# Substitutions in an antibody Fv against a Polaribacter PrcB C-terminal domain-containing protein

The site on this Polaribacter PrcB C-terminal domain-containing protein posed a mixed chemical problem. It consisted mostly of loops, where methionine, valine and phenylalanine side chains lay among asparagines and exposed backbone. A binder had to cover the greasy groups without leaving the polar ones short of hydrogen bonds. All structures and binding outcomes here were predicted in silico, not measured.

Target sequence: MKTIIIFIFSIALLGCPKNVEGSFTNISKGNLFGNGSEGFIKENIVISSKSEWLLFLTKVDATNKVSKKFKKSINFSKETIVVAVDKVRNTGGFSIEIIEVLIEKNRLLIKVKSTAPKTFDMVTMAVMQPYHIIKIKNTNKKIKFLEQ

Starting Fv: VH: EVQLQESGPSLVKPSQTLSLTCSVTGDSITKDLWSWIRKFPGNKLEYMGIIWDGGKTKYHPSLKSRISITRDTSKNQYYLQLNSVTTEDTATYYCASHRNLVWGAGTTVTVSS VL: DIVLTQSPATLSVTPGDSVSLSCRASQSIRMFLHWYQQKSHESPRLLIKLASQSVSGIPSRFSGSGSGTDFTLSINSVETEDFGMYFCQQLVQFPLTFGGGTKLEIK

Predicted starting complex, target first:
């Protein structure tokens, strides 16, 4: 009985993948509880300096003190912070997430996804504002956000 | 500034339907969730139900068979209907905004023959 | 249903006293609790949101603390306009139940 082992070497005849997936590190993902008293709208924020970061921390901590949960010190000589802030939501069960960073020839593309709860039967009935904070390597490319 | 005002009968007979209106000014009812709450003699508060900005509702389980909360966005109003009332439904009825956390002035309804 | 137990049922005080009102939940509600005041012949007024967050227009003598199952409303230097009922409300599980209330009255 002859066993045939077929090694398939796929020469990926390319396609032209124009995008390279970039890495990013999660800093914090969660909610600002309350009626949006921190003053964020639905927005995406790029933070490139310690002074910008300290201003952001003062704003995000105005009511909720959430920066105590942030996992990392940041080295702005090598790193950039990206924040996605959702709109104020009337219940829990919503989230916002930076799901992908794509390195393109002339830009860095950051994909942001908002998710609603599957059902409202089990959600907390508190007003809150979802957010996601990541860090990436510094870039000279223009940063573009895509909302999904 | 958001303001809420209840209106409806002050006296309803047992077995009848209690119908109340909440009139909202200062904001669109499509931007919030809207609840009905009642206070019994003796200062006990009961959360009766709520209507979502999309029109879905959620009701207290003990009231589910006889309560209805509806809205009319063109009039900026929402409504309470409570069927088959008894004297135990005698209370002050409040409408309230969920997001703004503002209550109406309340309307006292007595269920009596 | 989540049961909220408020104590004391009645609290008699002299203006200028500092007081604490208790609300205890039958299970953890994290910070998802509001405090309301209702004076005679008035609608309820929000005092403290989400256990400890201040509310615009509420005097700074009102503050809230606690998380999980045990919550406290503190009033520093009670004023005569503070008399009335105080209610807590949980926001975790429908129905959004209230405590039985604490009556604050002048001694």
């Amino acid at each position: 009985m002859k066993t045939i082992i077929i090694f398939i070497f796929s020469i990926a005849l390319l396609g032209c993948p124009k995008n390279v997936e970039g890495s990013f590190t999660n800093i914090s993902k969660g909610n600002l509880f309350g009626n949006g008293s921190e003053g964020f709208i639905k927005e995406n924020i790029v933070i490139s300096s310690k002074s910008e970061w300290l201003l952001f921390l003062t704003k995000v901590d105005a009511t909720n003190k959430v920066s105590k949960k942030f996992k990392k010190s940041i080295n702005f000589s090598k790193e950039t912070i990206v924040v996605a802030v959702d709109k104020v939501r009337n219940t829990g069960g919503f989230s916002i997430e930076i799901i992908e960073v794509l390195i393109e020839k002339n830009r860095l593309l950051i994909k942001v996804k908002s998710t609603a709860p599957k059902t409202f039967d089990m959600v907390t009935m508190a007003v809150m504002q979802p957010y996601h904070i990541i860090k990436i390597k510094n870039t000279n490319k223009k940063i573009k956000f895509l909302e999904q | 500034e958001v303001q809420l005002q209840e209106s409806g009968p002050s006296l309803v007979k047992p077995s009848q339907t209690l119908s109340l209106t909440c009139s909202v000014t200062g904001d669109s009812i499509t931007k919030d969730l809207w609840s009905w709450i009642r206070k019994f003699p003796g200062n006990k508060l009961e959360y009766m139900g709520i209507i979502w900005d999309g029109g879905k509702t959620k009701y207290h389980p003990s009231l589910k068979s006889r309560i209805s909360i509806t809205r009319d966005t063109s009039k900026n109003q929402y409504y309470l209907q409570l069927n088959s009332v008894t004297t135990e439904d005698t209370a002050t009825y409040y409408c309230a905004s969920h997001r703004n956390l503002v209550w109406g002035a309340g309307t006292t309804v007595t269920v009596s023959s | 249903d989540i049961v909220l137990t408020q104590s004391p049922a009645t609290l008699s005080v002299t203006p200028g006293d500092s007081v604490s009102l208790s609300c205890r939940a039958s299970q953890s509600i994290r910070m998802f609790l509001h405090w309301y005041q209702q004076k005679s012949h008035e609608s309820p007024r929000l005092l403290i949101k989400l256990a400890s967050q201040s509310v615009s227009g509420i005097p700074s003598r009102f503050s809230g603390s606690g998380s999980g199952t045990d919550f406290t409303l503190s009033i520093n230097s009670v004023e005569t306009e503070d008399f009335g009922m105080y209610f807590c409300q949980q926001l975790v599980q429908f129905p959004l139940t209230f405590g039985g209330g604490t009556k604050l009255e002048i001694k």

Binder residues are marked HC (heavy chain) or LC (light chain) and numbered sequentially along each chain; unmarked residues belong to the target. Each step was made from the baseline, the best design up to that point.

## Step 1: LC R30F and LC L91N

LC R30 in CDR-L1 grazed F33, while LC L91 in CDR-L3 shared a backbone hydrogen bond with M125. The variant ranked lower and was dropped. LC F30 found no steady partner, and LC N91 lost the hydrogen bond. A short polar side chain may have seated CDR-L3 poorly, though neither substitution was tested alone.

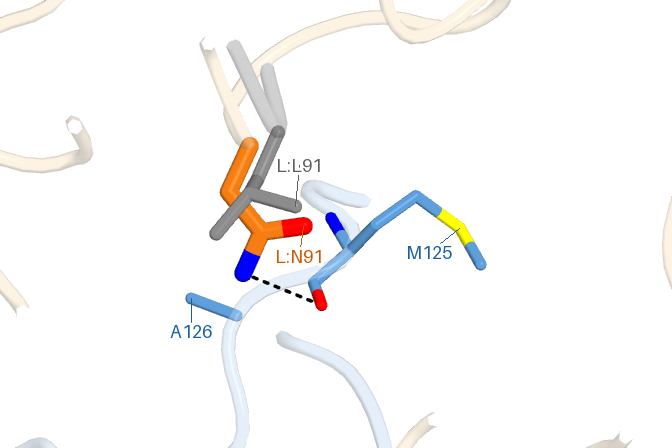
LC L91N beside M125 and A126, with the old side chain gray, the new one orange and target residues blue. These views use one predicted model apiece and draw its polar contacts as dashes; only those that persist from model to model count as bonds in the text.

## Step 2: HC D53E and LC L50I

HC D53 in CDR-H2 had no stable contact, and LC L50 in CDR-L2 rested against F33. Computed binding went up, and both substitutions entered the baseline.

HC E53 just reached N90, and LC I50 stayed against F33. Hydrogen bonds appeared from LC K49 to N35 and from LC Q53 to N64, while the HC R99 backbone released N35. Glutamate's extra reach or a shift around the branched isoleucine could have been responsible.

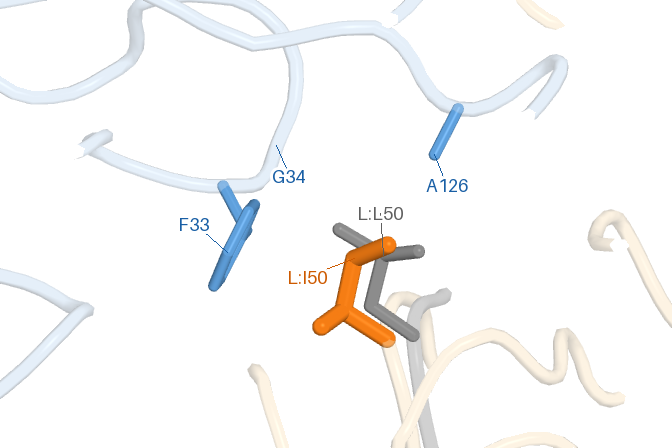
LC L50I with F33, G34 and A126.

## Step 3: HC K31Q and HC H98W

HC K31 in CDR-H1 brushed N90. HC H98 in CDR-H3 lay against N90 and M125 and hydrogen-bonded to both backbones. The predicted loss was large, and the pair was discarded. No reliable pose emerged, but tryptophan was plausibly too bulky to bridge the two loops as histidine had.

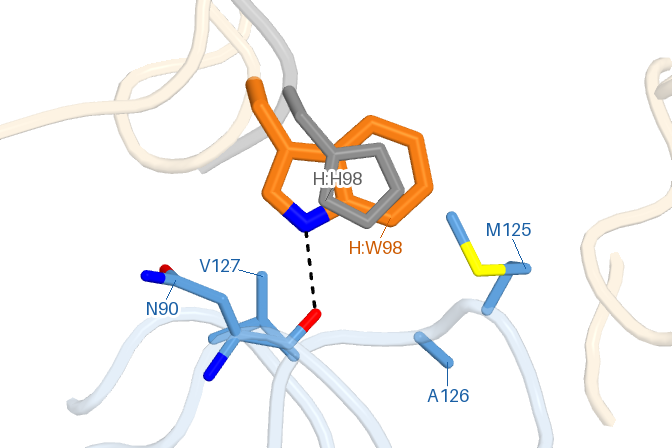
HC H98W with N90, M125, A126 and V127.

## Step 4: HC W52M and HC E53R

In CDR-H2, HC W52 covered F120 and M125, and HC E53 lightly touched N90. The predicted effect was strongly negative, so the baseline stood. HC M52 retained only F120, and HC K58 lost its bond to the D121 backbone. HC R53 sat near the positively charged K87, suggesting that repulsion contributed.

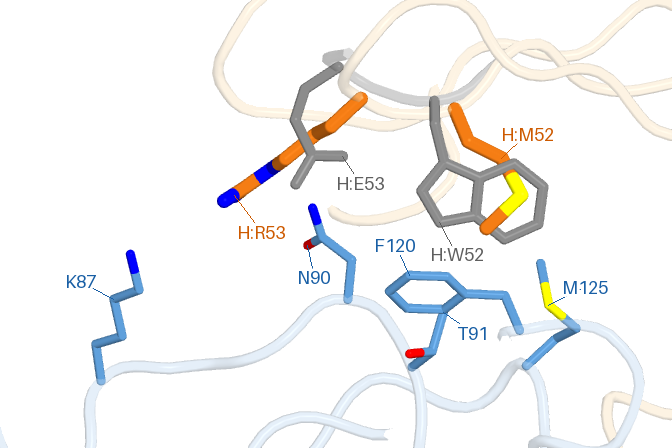
HC W52M and HC E53R with K87, N90, T91, F120 and M125.

## Step 5: LC L91Q and LC V92F

LC L91 made its backbone bond with M125 and leaned on A126, while its neighbor LC V92 skimmed V123, T124 and M125. The pair ranked higher and became the baseline.

LC Q91 packed against M125 and A126, and its backbone now bonded to A126. LC F92 took over the backbone bond with M125 and covered T124. Elsewhere, HC E53 and the HC K31 backbone gained bonds to N90, although contacts with M128 and N64 were lost. Closer backbone pairing between CDR-L3 and the target loop probably helped.

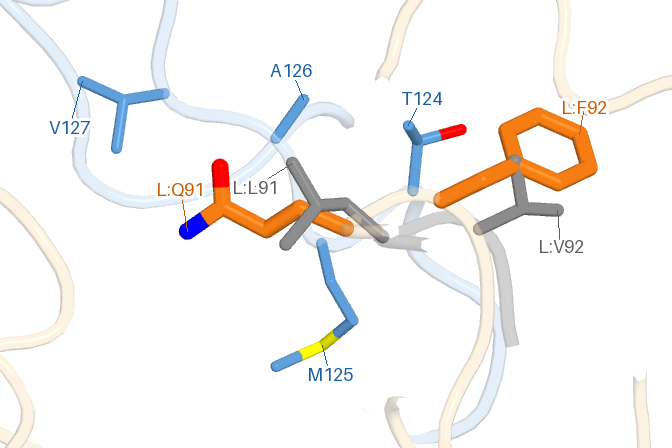
LC L91Q and LC V92F along T124, M125, A126 and V127.

## Step 6: HC K31Y and LC L96Y

HC K31 bonded to N90 through its backbone, and LC L96 in CDR-L3 pressed against M125. Computed binding fell sharply, and neither substitution was kept. The complex could not be placed with confidence, so crowding of M125 by LC Y96 remained only a guess.

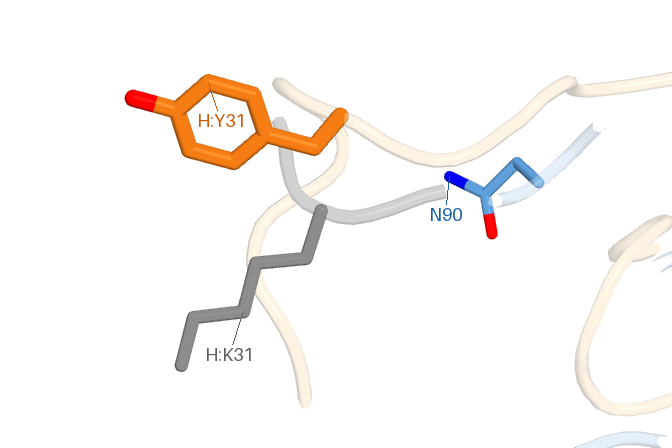
HC K31Y near N90, with the variant laid onto the baseline's pose.

## Step 7: HC W52N and HC H98N

HC W52 spanned T91, F120 and M125, and HC H98 linked the N90 and M125 backbones. This variant ranked far lower and was set aside.

HC N52 touched only F120, and HC N98 kept only the bond to M125. The salt bridge from HC K56 to D121 and the LC F92 contacts also disappeared. Asparagine may have been too short to replace the bridging histidine, although this pair alone could not assign the cause.

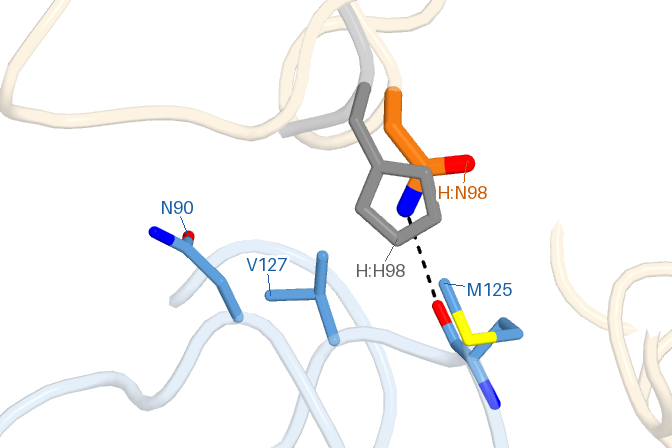
HC H98N with N90, M125 and V127.

## Step 8: HC D32T and LC I50Q

HC D32 in CDR-H1 made marginal contact with N90, and LC I50 sat on F33 and G34. The pair was predicted to be deleterious and was not retained. HC T32 gained a bond to N90 as HC E53 lost its own. LC Q50 gave up G34, and the bond to N35 passed from LC K49 to the HC R99 backbone. The new hydrogen bonds apparently just replaced old ones while packing thinned.

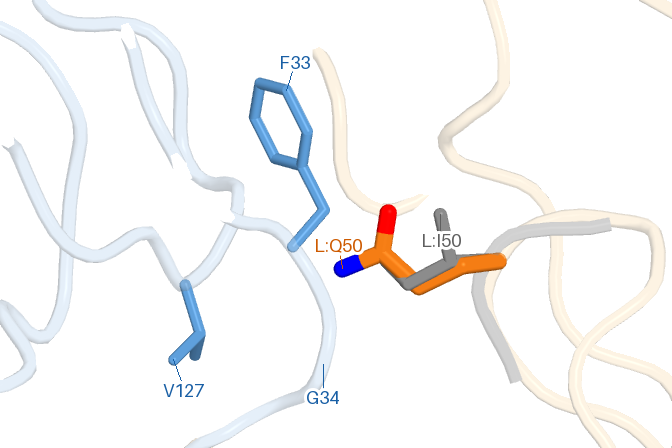
LC I50Q with F33, G34 and V127.

## Step 9: LC F32L and LC F92V

LC F32 in CDR-L1 contacted F33, T124 and A126. LC F92 also covered T124 and paired with the M125 backbone. Computed binding went down, leaving the baseline unchanged. LC V92 preserved the backbone bond, but neither smaller side chain packed against T124. That lost cover probably outweighed new bonds from CDR-H3 to N35.

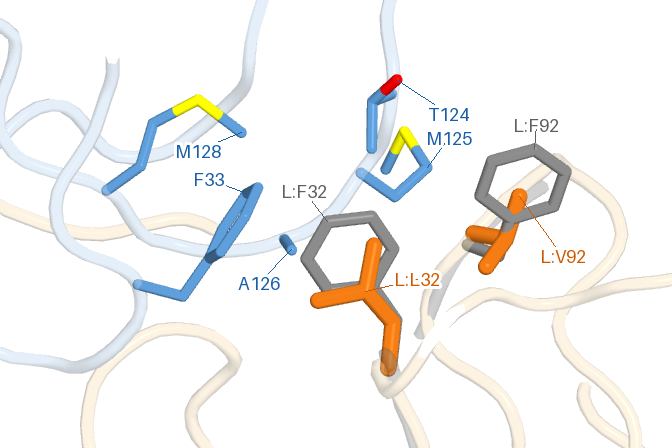
LC F32L and LC F92V with F33, T124, M125, A126 and M128.

## Step 10: HC W52N and LC F92L

HC W52 lay across T91, F120 and M125, while LC F92 held T124 and the M125 backbone. The predicted effect was about neutral, and the baseline stayed.

LC L92 reproduced the phenylalanine's contacts. HC N52 again kept only F120, with HC L33, HC I50 and HC K58 filling in around F120 and M125. The tryptophan thus seemed replaceable, which pointed toward HC H98N in step 7 and, less directly, HC E53R in step 4.

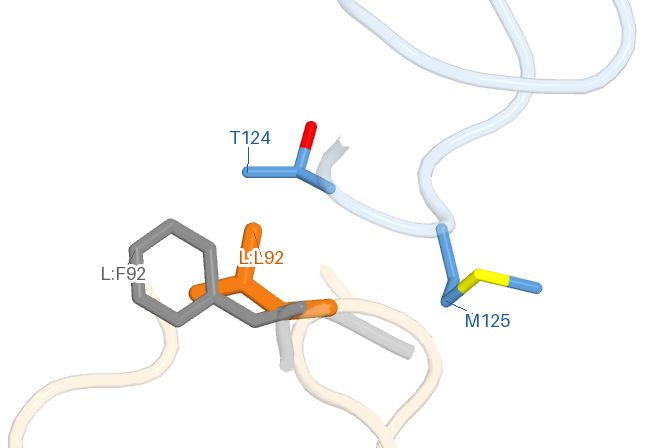
LC F92L beside T124 and M125.

## Step 11: LC F32L and LC F94Y

LC F32 packed against F33, T124 and A126, whereas LC F94 in CDR-L3 only grazed M125. A large predicted loss ruled the pair out. LC L32 again missed T124, and the bonds from HC E53 to N90 and LC K49 to N35 broke. LC Y94 remained peripheral, so the contacts did not clearly explain why the drop exceeded that of step 9.

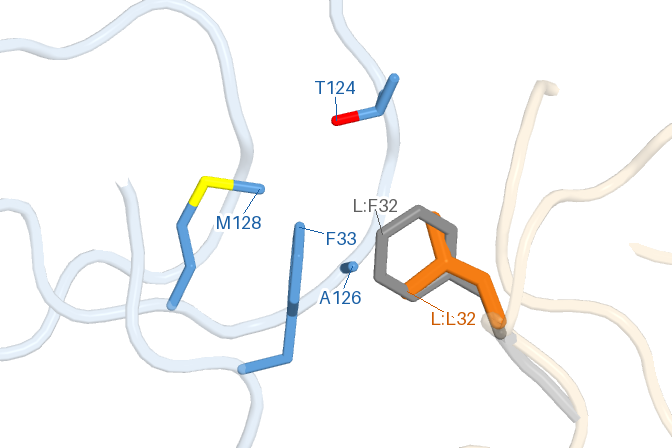
LC F32L with F33, T124, A126 and M128.

## Step 12: HC L33R and HC R99F

HC L33 in CDR-H1 rested on N90. HC R99 in CDR-H3 lay along V88 and V127 and hydrogen-bonded to N90 and the V88 backbone. The variant ranked far below the baseline and was dropped. Its pose was uncertain, but phenylalanine could not supply arginine's side-chain hydrogen bonds, and the new charge at HC 33 may have been hard to bury.

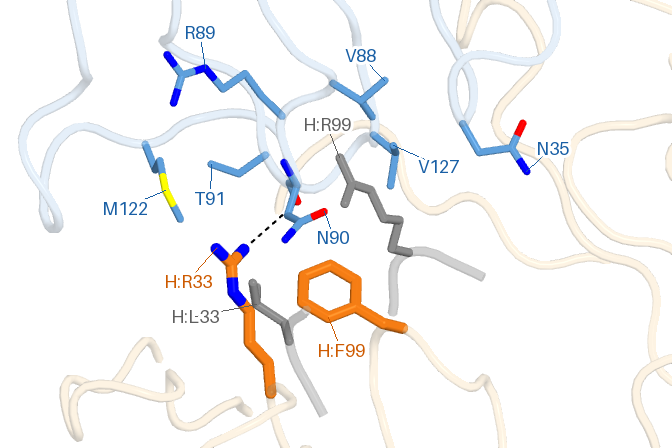
HC R99F and HC L33R amid N35, V88, R89, N90, T91, M122 and V127.

## Step 13: HC R99V and HC N100H

HC R99 engaged V88, N90 and V127, while the adjacent HC N100 brushed N35. Computed binding dropped steeply, and the baseline held. HC V99 packed against N90 and V127 but made no hydrogen bonds and lost V88. HC H100 stayed marginal, making the missing arginine the likelier cause.

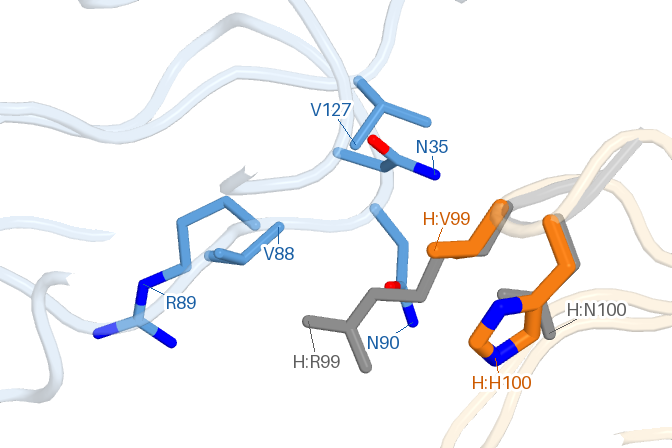
HC R99V and HC N100H with N35, V88, R89, N90 and V127.

## Step 14: HC D32L and HC I50R

HC D32 scarcely touched N90, and HC I50 in CDR-H2 scarcely touched M125. The pair was predicted to be strongly deleterious and was discarded. No dependable pose was available to explain this, though a long, charged arginine near the hydrophobic M125 was a plausible liability.

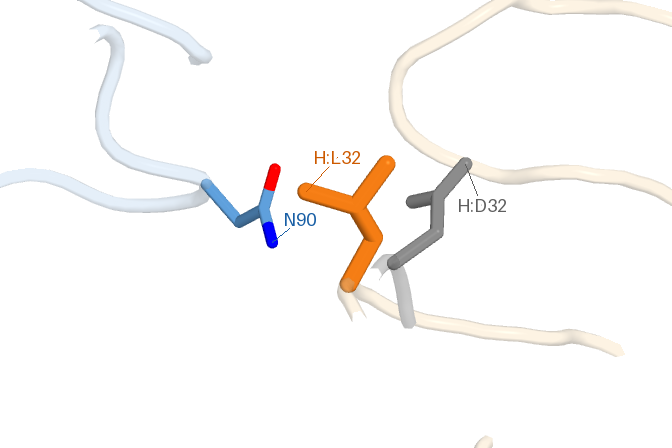
HC D32L near N90, with the variant superimposed on the baseline's pose.

## Step 15: LC K49T and LC Q91F

The framework residue LC K49 hydrogen-bonded to N35. LC Q91 lay against M125 and A126 and paired with the A126 backbone. The design ranked much lower and was not carried forward.

LC T49 lost touch with the target. LC F91 kept the packing, but its backbone bond moved to M125, and heavy-chain links to N90 and D121 broke. Either the missing lysine or a shift around the bulky ring could have been responsible.

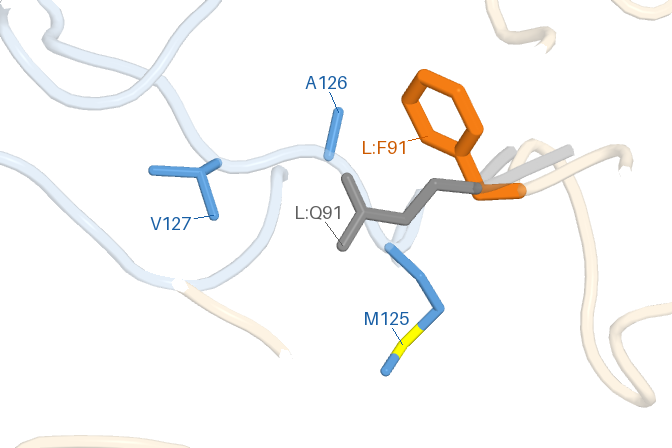
LC Q91F with M125, A126 and V127.

## Step 16: HC K58W and LC I50Y

HC K58 in CDR-H2 bonded to the F120 and D121 backbones, and LC I50 covered F33 and G34. The predicted effect was markedly negative, and both were left as they were.

LC Y50 added contact with A126 and a bond to the V127 backbone. HC W58, however, had no steady contact, and the HC K56 salt bridge vanished. The tyrosine's additions seemingly could not offset a loosened CDR-H2.

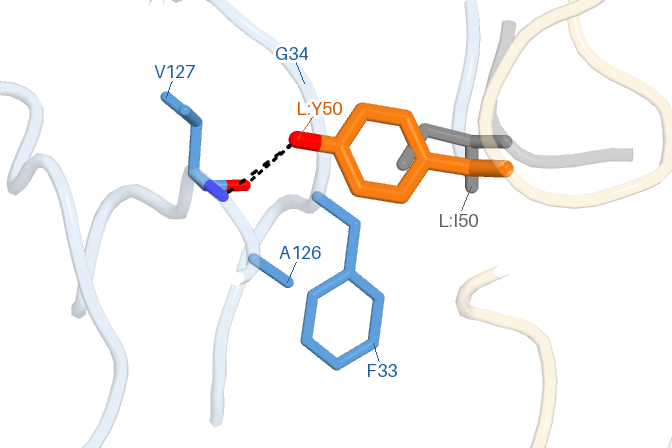
LC I50Y with F33, G34, A126 and V127.

## Step 17: HC R99N and LC F32I

HC R99 tied together V88, N90 and V127, and LC F32 spanned F33, T124 and A126. The result was a large predicted loss, and the baseline remained. HC N99 kept N90 and V127 but not V88, while LC I32 missed T124. Both replacements probably lacked reach, as had earlier smaller residues at these positions.

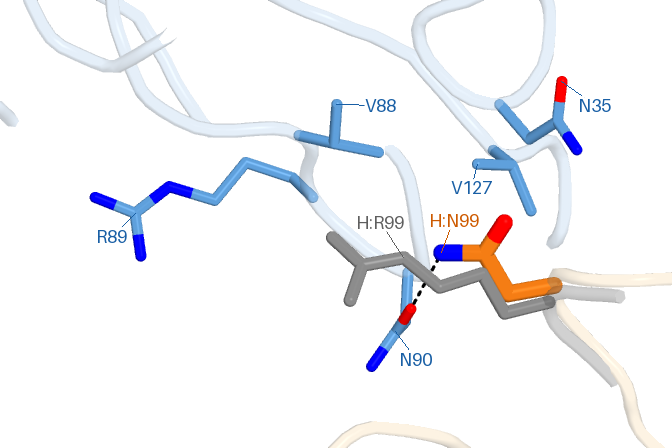
HC R99N with N35, V88, R89, N90 and V127.

## The resulting design

The best design came from step 5 and ranked higher than the start, with a confidently predicted interface. It carried HC D53E, LC L50I, LC L91Q and LC V92F.

Final Fv: VH: EVQLQESGPSLVKPSQTLSLTCSVTGDSITKDLWSWIRKFPGNKLEYMGIIWEGGKTKYHPSLKSRISITRDTSKNQYYLQLNSVTTEDTATYYCASHRNLVWGAGTTVTVSS VL: DIVLTQSPATLSVTPGDSVSLSCRASQSIRMFLHWYQQKSHESPRLLIKIASQSVSGIPSRFSGSGSGTDFTLSINSVETEDFGMYFCQQQFQFPLTFGGGTKLEIK

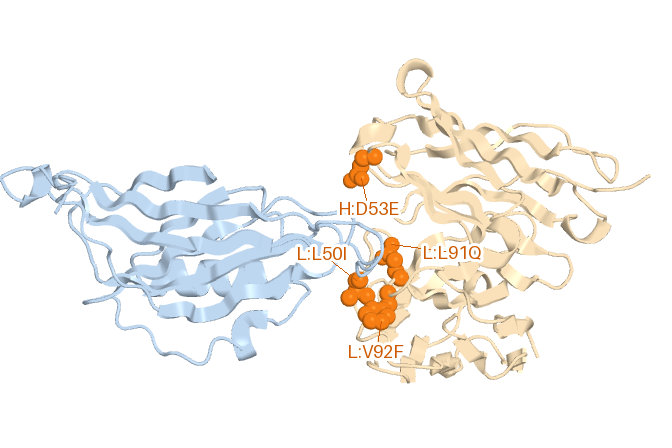
The whole final complex, with the target pale blue, the binder pale orange and side chains that differ from the start as orange spheres.

## What the target wanted from a binder

The predictions favored hydrogen bonds to the target's loop backbones, surrounded by close packing. Because substitutions came in pairs, the preferences at single positions remained inferences.

On the heavy chain, they favored histidine at HC 98 to bridge N90 and M125, and arginine at HC 99 to reach V88 while lying along V127. Lysines at HC 56 and HC 58 suited D121 and the nearby backbone, and glutamate at HC 53 suited N90. HC W52 appeared negotiable despite its broad contacts.

On the light chain, they favored glutamine at LC 91 and phenylalanine or leucine at LC 92, running alongside T124 to A126. Phenylalanine at LC 32 and isoleucine at LC 50 covered F33, leucine at LC 96 met M125, and lysine at LC 49 reached N35.

Computed binding suffered in variants that shortened HC R99 or LC F32, replaced HC H98, put positive charge near K87, or added bulk or charge around M125. New contacts elsewhere did not rescue those designs.